Target, a bacterial tRNA-binding domain-containing protein: MSGEIKALVSKEDTFDKLEIRLGQIIDAELEPAAPKKAYKLTVDFGKFGKKISVGCFTEHDISDIKGKKVLGVLNFEPRKIGNTVSEVLILGVQFPRAESGEATFITPLAQDAKIGGKLF

Starting design, a 69-residue minibinder: SNLSPREELLALIARFEALAKKYGVLSPKRIALIVRAFSKVARESDEEEVRHAVENAKEIIRDVLQAAQ

Structure prediction before any mutation:
Amino acid sequence: MSGEIKALVSKEDTFDKLEIRLGQIIDAELEPAAPKKAYKLTVDFGKFGKKISVGCFTEHDISDIKGKKVLGVLNFEPRKIGNTVSEVLILGVQFPRAESGEATFITPLAQDAKIGGKLF
Amino acid sequence: SNLSPREELLALIARFEALAKKYGVLSPKRIALIVRAFSKVARESDEEEVRHAVENAKEIIRDVLQAAQ
Repeated sequence: MSGEIKALVSKEDTFDKLEIRLGQIIDAELEPAAPKKAYKLTVDFGKFGKKISVGCFTEHDISDIKGKKVLGVLNFEPRKIGNTVSEVLILGVQFPRAESGEATFITPLAQDAKIGGKLF
Repeated sequence: SNLSPREELLALIARFEALAKKYGVLSPKRIALIVRAFSKVARESDEEEVRHAVENAKEIIRDVLQAAQ
């Protein structure tokens, strides 16, 4: 069965309202109180500051993700997840062969992409 | 088990530490950080958060045992 695309939406009323920026993971640790196994990530977004995110990226070893560049949505409402207020949503895609909801990161092909850079 | 969620969490933390040290699959610094994070939940968090941590500790023990194969 072919994948069905969601109904059409206005770019102006959707994508253009999102503040999506490139960040760099500067710290990662387990968030033991989260409903699912998750990392608490500290991500540097340059001029937008350092932000905390909680996400299910635990198929990665922490040593493999510190320093990696990632994309985050900065303007969703914060959410408490476990003992942490998650301030940004870090974008991910399904981690291969992992349980539903386990994710891997989206990162620029260009290794020198600027921290704080805009997704457009 | 007849253990409260907090008592179960403390037992799982101890088991994780023993197994991770025994099998050498994690560095001592990593083990200490994990133990500290879970121990803080056991001391300070409400029962719902403690119950989440119980399940997460079981998963991390499972991960240690898989890595030891």

The site centred on target Leu30, in a strand, and the following loop from Glu31 to Lys37, with target Lys80 and Asn83 to one side. The binder's second helix lay against target Leu30 and Pro32, and its third helix ran along the loop. All structures and binding effects here were computed, not measured. Each mutant was built on the best design so far, the incumbent, and its replacements were kept only if predicted affinity rose.

The first mutant combined Phe38Val in the second helix with Ala53Leu in the third. Both original residues rested on target Pro32, and Ala53 also shared a backbone hydrogen bond with it. Predicted affinity fell sharply. No reliable bound pose emerged, possibly because valine left a gap over the proline while leucine crowded the loop.

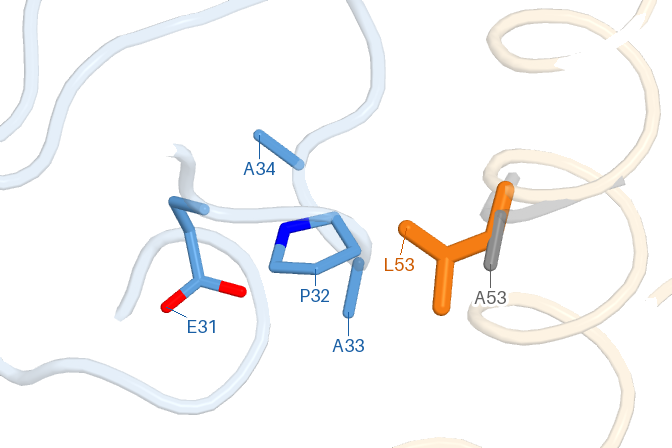
Ala53Leu laid onto the earlier pose near target Pro32 and Ala33, with the old side chain gray, the new one orange and target residues blue. The close-ups each come from a single predicted structure, whose polar contacts are dashed; some don't hold up in repeat predictions, and the text doesn't count them.

Glu49Asn and Ile60Tyr changed the third helix, where Glu49 touched target Ala33 and formed a salt bridge with Lys80, and Ile60 lay against target Leu30 and Lys37. A large rise in predicted affinity made this mutant the incumbent. Asn49 fitted against target Ala33 and Gly82 and hydrogen-bonded to Asn83, while Tyr60 lay along target Lys37. A short, neutral amide may have suited that spot better than a charge, though the tyrosine could also have contributed.

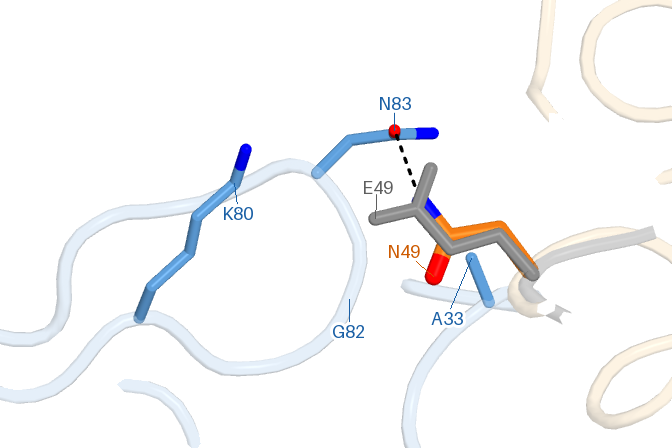
Glu49Asn among target Ala33, Lys80, Gly82 and Asn83.

Phe38Leu replaced the ring on target Pro32, and Asn49Glu replaced the amide beside target Ala33, Gly82 and Asn83. Predicted affinity dropped steeply, and the binder could not be placed with confidence. Losing either the aromatic packing or the amide's hydrogen bond might have been responsible.

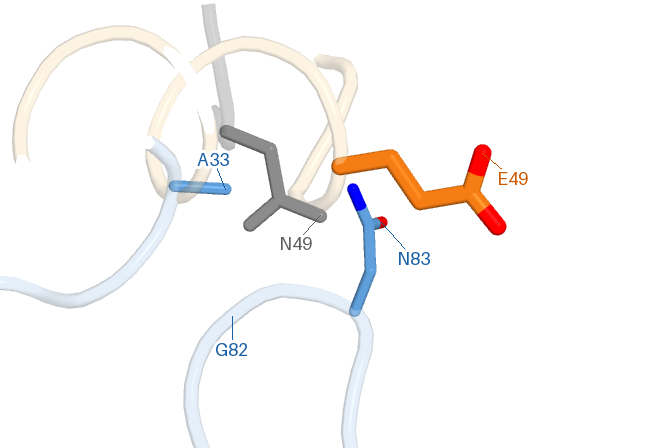
Asn49Glu laid onto the incumbent's pose beside target Ala33, Gly82 and Asn83.

Ala53Val was paired with Asn56Trp in the middle of the third helix. Ala53 touched target Pro32, and Asn56 hydrogen-bonded to the backbone of target Pro32, Ala34 and Lys37. The result was a large fall in predicted affinity. No dependable complex was obtained, perhaps because the larger side chains did not fit between helix and loop.

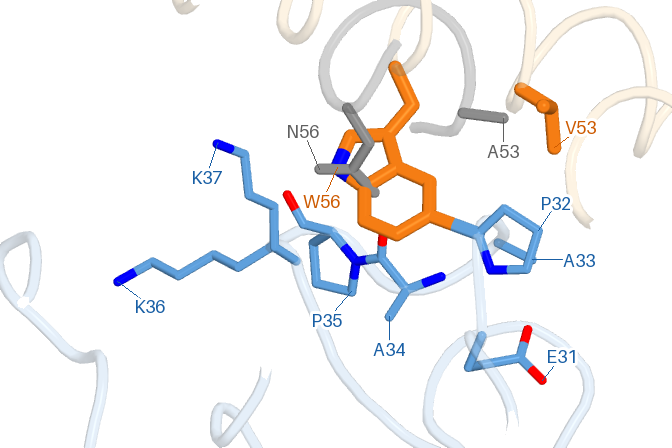
Asn56Trp and Ala53Val with the target loop from Glu31 to Lys37.

Val54Ile and Glu55Ala altered third-helix residues that had no lasting contact with the target. Predicted affinity stayed about level, so neither was kept. The new side chains did not engage the target either, which probably explained the indifference.

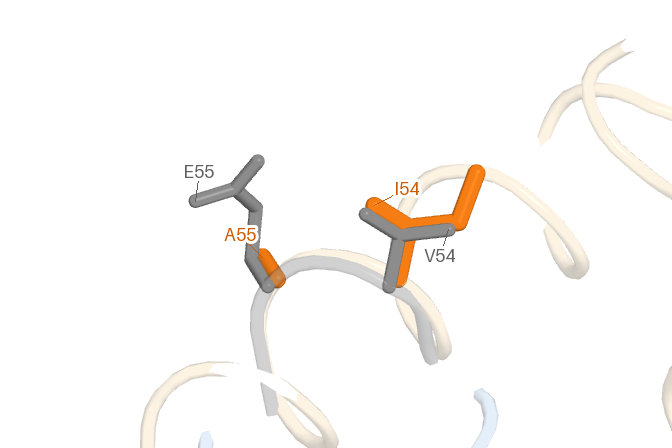
Val54Ile and Glu55Ala, with no target residue near enough to draw.

Another mutant joined Ala53Val, at the contact with target Pro32, to Asn56Met, at the amide bonded to the target loop's backbone. Predicted affinity fell far below the incumbent's. Val53 touched target Pro32 and Ala33, and Met56 lay against target Lys36 and Lys37, but the backbone hydrogen bonds were gone. Binder Asn49 also lost its packing on target Ala33 and Gly82. Nonpolar contact was apparently a poor substitute for the amide's bonds, and the valine may have added crowding.

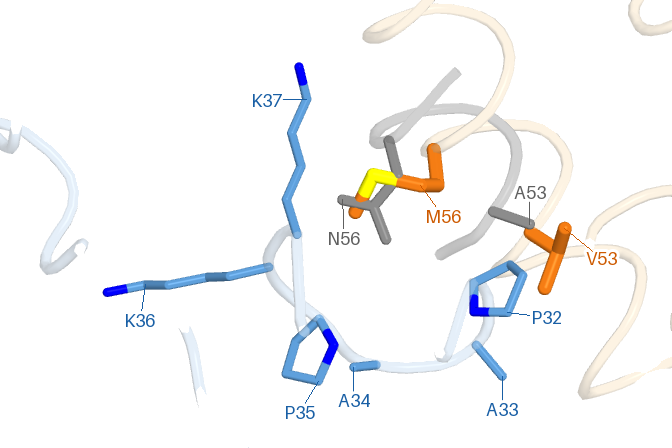
Asn56Met and Ala53Val against target Pro32, Ala33, Lys36 and Lys37.

Glu59Asn and Tyr60Glu changed binder neighbours that both leaned on target Lys37, with Glu59 also close to the like charge of target Glu99. The pair lowered predicted affinity greatly. Glu60 formed a salt bridge with target Lys37, but Asn59 made no stable contact and binder Asn56 lost its bond to that lysine's backbone. Packing around the lysine seemed to matter more than another charge pair.

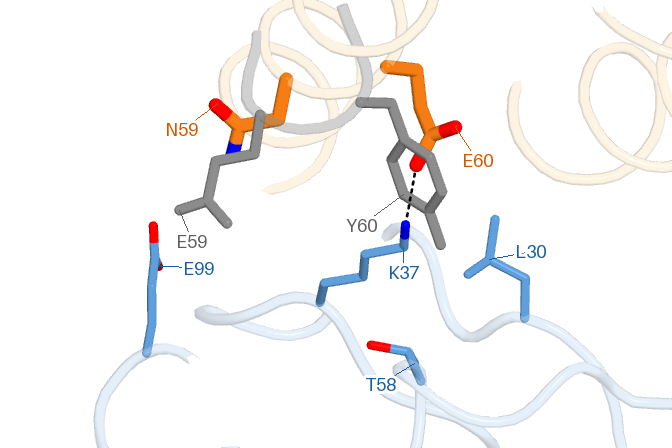
Tyr60Glu and Glu59Asn near target Leu30, Lys37 and Glu99.

Leu33Tyr, in the second helix, came with Arg62Lys, in the third. Leu33 only grazed target Leu30, and Arg62 had no regular partner. Predicted affinity rose, and both replacements were carried forward. Tyr33 packed against target Glu29, Leu30 and Ile62 and hydrogen-bonded to the Leu30 backbone, while Lys62 stayed free. The contacts suggested that tyrosine's reach and hydroxyl helped, although it was not tested alone.

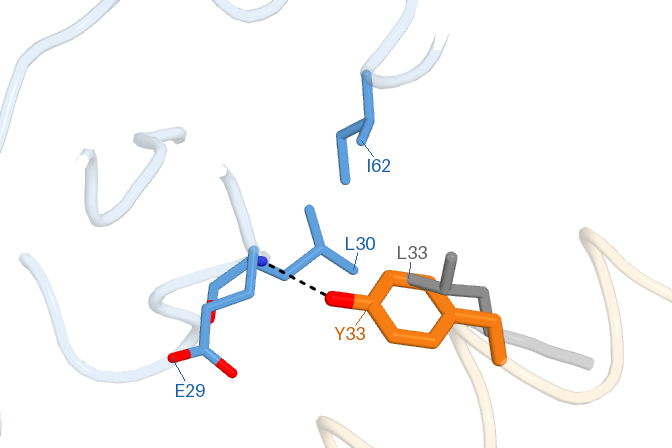
Leu33Tyr beside target Glu29, Leu30 and Ile62.

Asn2Pro and Ser45Gly lay in binder loops, where Asn2 had no steady partner and Ser45 hydrogen-bonded to target Asn83. Predicted affinity hardly moved, and the incumbent stood. Neither new residue held on to the target, so the serine's bond appeared dispensable.

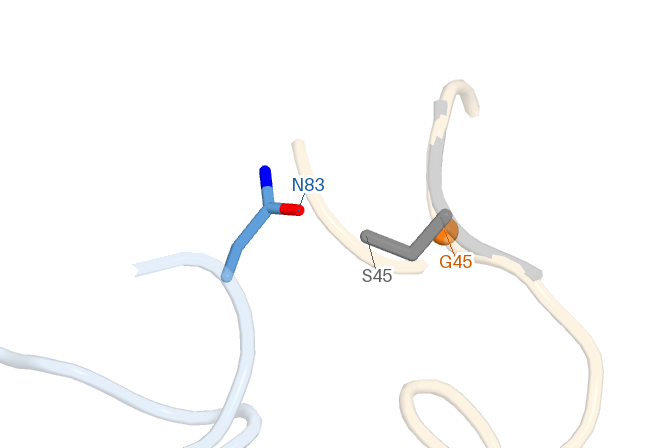
Ser45Gly next to target Asn83.

Glu59His and Gln66Arg followed in the third helix. Binder Glu59 rested on target Lys37, whereas Gln66 made no consistent contact. With a rise in predicted affinity, this mutant became the incumbent. His59 kept the lysine contact, and Arg66 formed a salt bridge with target Glu99. Binder Asn56 gained bonds to the backbone of target Glu31 and Lys36, and binder Arg30 bonded to target Tyr39. Removing an acid and adding a base plausibly suited the negative charge of target Glu99.

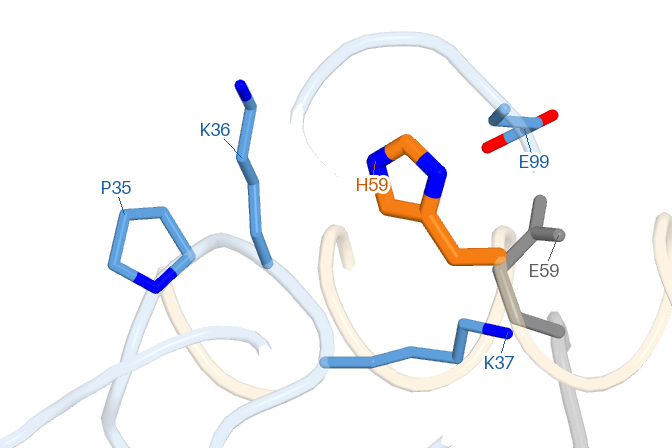
Glu59His near target Pro35, Lys36, Lys37 and Glu99.

Asn49Glu was then combined with His59Ser. Asn49 met target Ala33, Gly82 and Asn83, and His59 lay on target Lys37. Predicted affinity fell a long way. Glu49 paired with target Lys80 but gave up Gly82 and Asn83, while Ser59 hydrogen-bonded to target Lys37. Binder Asn56 lost its bonds to target Glu31 and Lys36, so the new polar contacts may have come at the cost of a close fit to the loop.

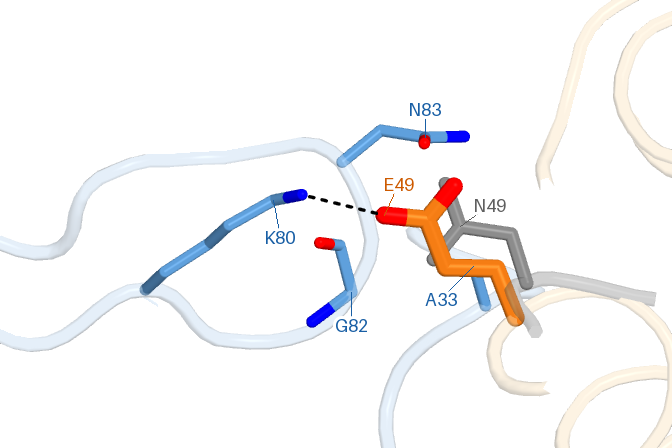
Asn49Glu with target Ala33, Lys80, Gly82 and Asn83.

Asn56Gly removed the side chain bonded along the target loop's backbone, and His59Tyr enlarged the ring on target Lys37. There was a fall in predicted affinity. Gly56 only brushed the loop, and binder His52 lost its bond to target Ala33. Tyr59 covered target Lys36 and Lys37, which perhaps offset part of the lost hydrogen bonding.

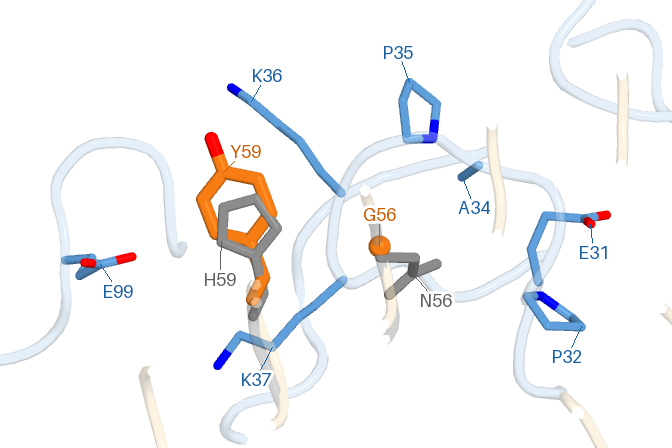
Asn56Gly and His59Tyr along target Ala34, Pro35, Lys36 and Lys37.

Phe38Ile and Val41Ala shrank the second-helix residues covering target Pro32. Predicted affinity declined. Ala41 still touched the proline, but Ile38 scarcely reached it, and binder His52 and Asn56 lost their bonds to target Ala33 and Lys37, respectively. Thinner hydrophobic cover probably left the loop less firmly seated.

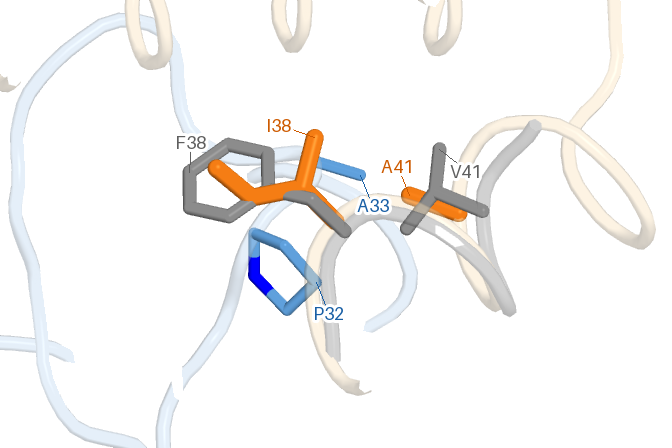
Val41Ala and Phe38Ile by target Pro32 and Ala33.

Val41Ile enlarged a side chain on target Pro32, while Asn56Glu put an acid in place of the amide bonded to the target backbone. Predicted affinity fell heavily, and no trustworthy pose was found. Glutamate is longer than asparagine and cannot donate hydrogen bonds to backbone carbonyls, a likely cause, though the isoleucine's share was unknown.

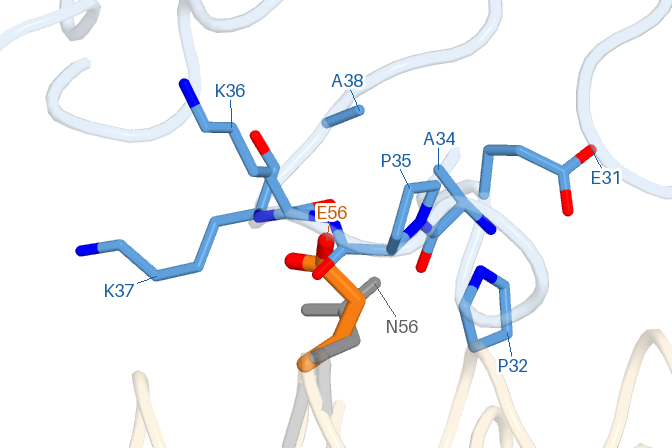
Asn56Glu laid onto the incumbent's pose near target Glu31, Pro32, Ala34 and Lys37.

Tyr33Trp accompanied Asp63Glu. Tyr33 touched target Leu30 and Ile62 and bonded to the Leu30 backbone, while Asp63, in the third helix, formed a salt bridge with target Lys37. The mutant suffered a large drop in predicted affinity. Glu63 kept the bridge, and Trp33 packed against target Glu29, Leu30 and Ile62 without the hydrogen bond. Bonds from binder Arg30 to target Tyr39 and from binder Asn56 to target Glu31 and Lys36 also vanished, suggesting that the added bulk shifted the interface.

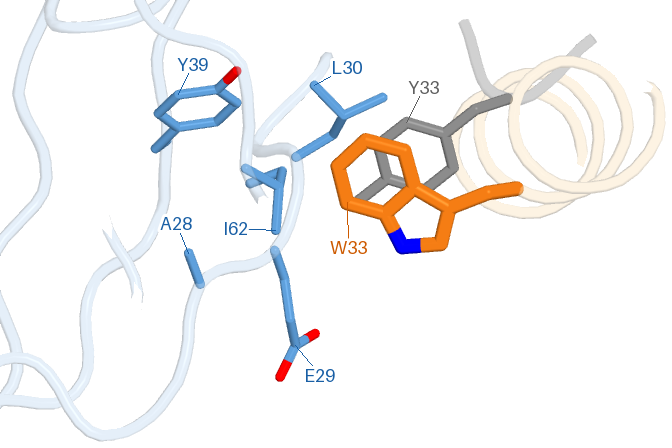
Tyr33Trp among target Glu29, Leu30, Tyr39 and Ile62.

His52Trp and Ala53Leu enlarged adjacent third-helix residues. His52 lay on target Ala33 and Pro35 and bonded to the Ala33 backbone, while Ala53 lightly touched target Pro32 and Ala34. Predicted affinity was much lower. Trp52 kept the packing but not the bond, and Leu53 pressed on target Pro32 and Ala33. Binder Asn49, His59 and Lys62 all lost contacts, as if the helix had been pushed outward.

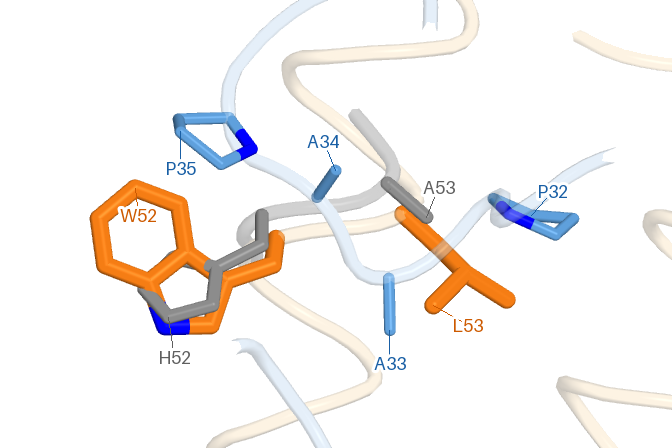
His52Trp and Ala53Leu against target Pro32 to Pro35.

Asn49His and His52Ile replaced the residues hydrogen-bonded to target Asn83 and the target Ala33 backbone, respectively. Predicted affinity went down. His49 preserved the asparagine's contacts, whereas Ile52 packed along target Ala33 to Pro35 with no hydrogen bond. That missing bond was the likelier cause, though the replacements were not separated.

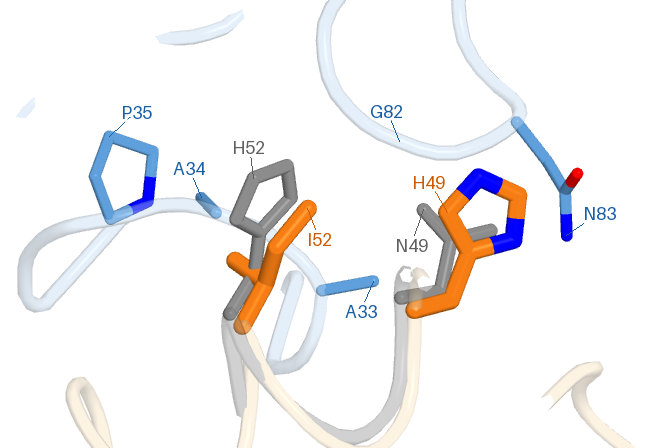
His52Ile and Asn49His near target Ala33, Pro35, Gly82 and Asn83.

The best design overall carried Leu33Tyr, Glu49Asn, Glu59His, Ile60Tyr, Arg62Lys and Gln66Arg. Its predicted affinity was far above that of the start, and its interface was modelled with confidence.

Final sequence: SNLSPREELLALIARFEALAKKYGVLSPKRIAYIVRAFSKVARESDEENVRHAVENAKHYIKDVLRAAQ

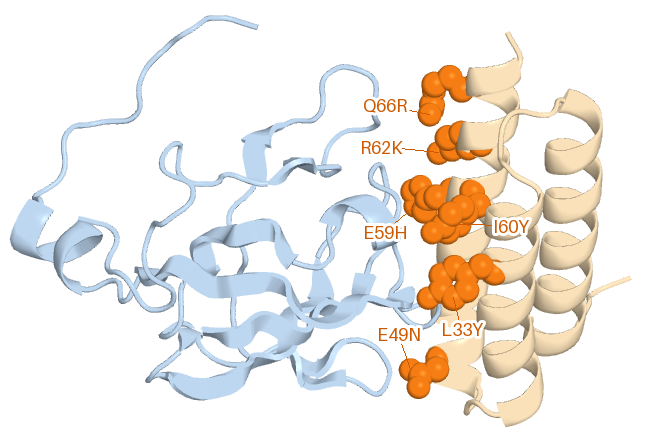
The whole final complex, with the target pale blue, the binder pale orange and side chains that differ from the start as orange spheres.

The predictions favored a binder that held the backbone of the target's Glu31 to Lys37 loop with polar side chains: asparagine at binder position 56 and histidine at 52, with a small alanine at 53 and a neutral asparagine at 49 facing target Asn83. Around these, they favored hydrophobic cover of target Pro32 by Phe38 and Val41, and a tyrosine at 33 that both packed against and bonded to target Leu30. His59 and Tyr60 supplied rings along target Lys37, and Lys62 and Arg66 supplied positive charge beside target Glu99.

Because replacements came in pairs, each preference remained an inference. The predictions disfavored mutants with more bulk at binder position 53, smaller side chains at 38, or glutamate at 49 or 60, along with every mutant that gave up the hydrogen bonds from 33, 52 or 56 to the target's backbone.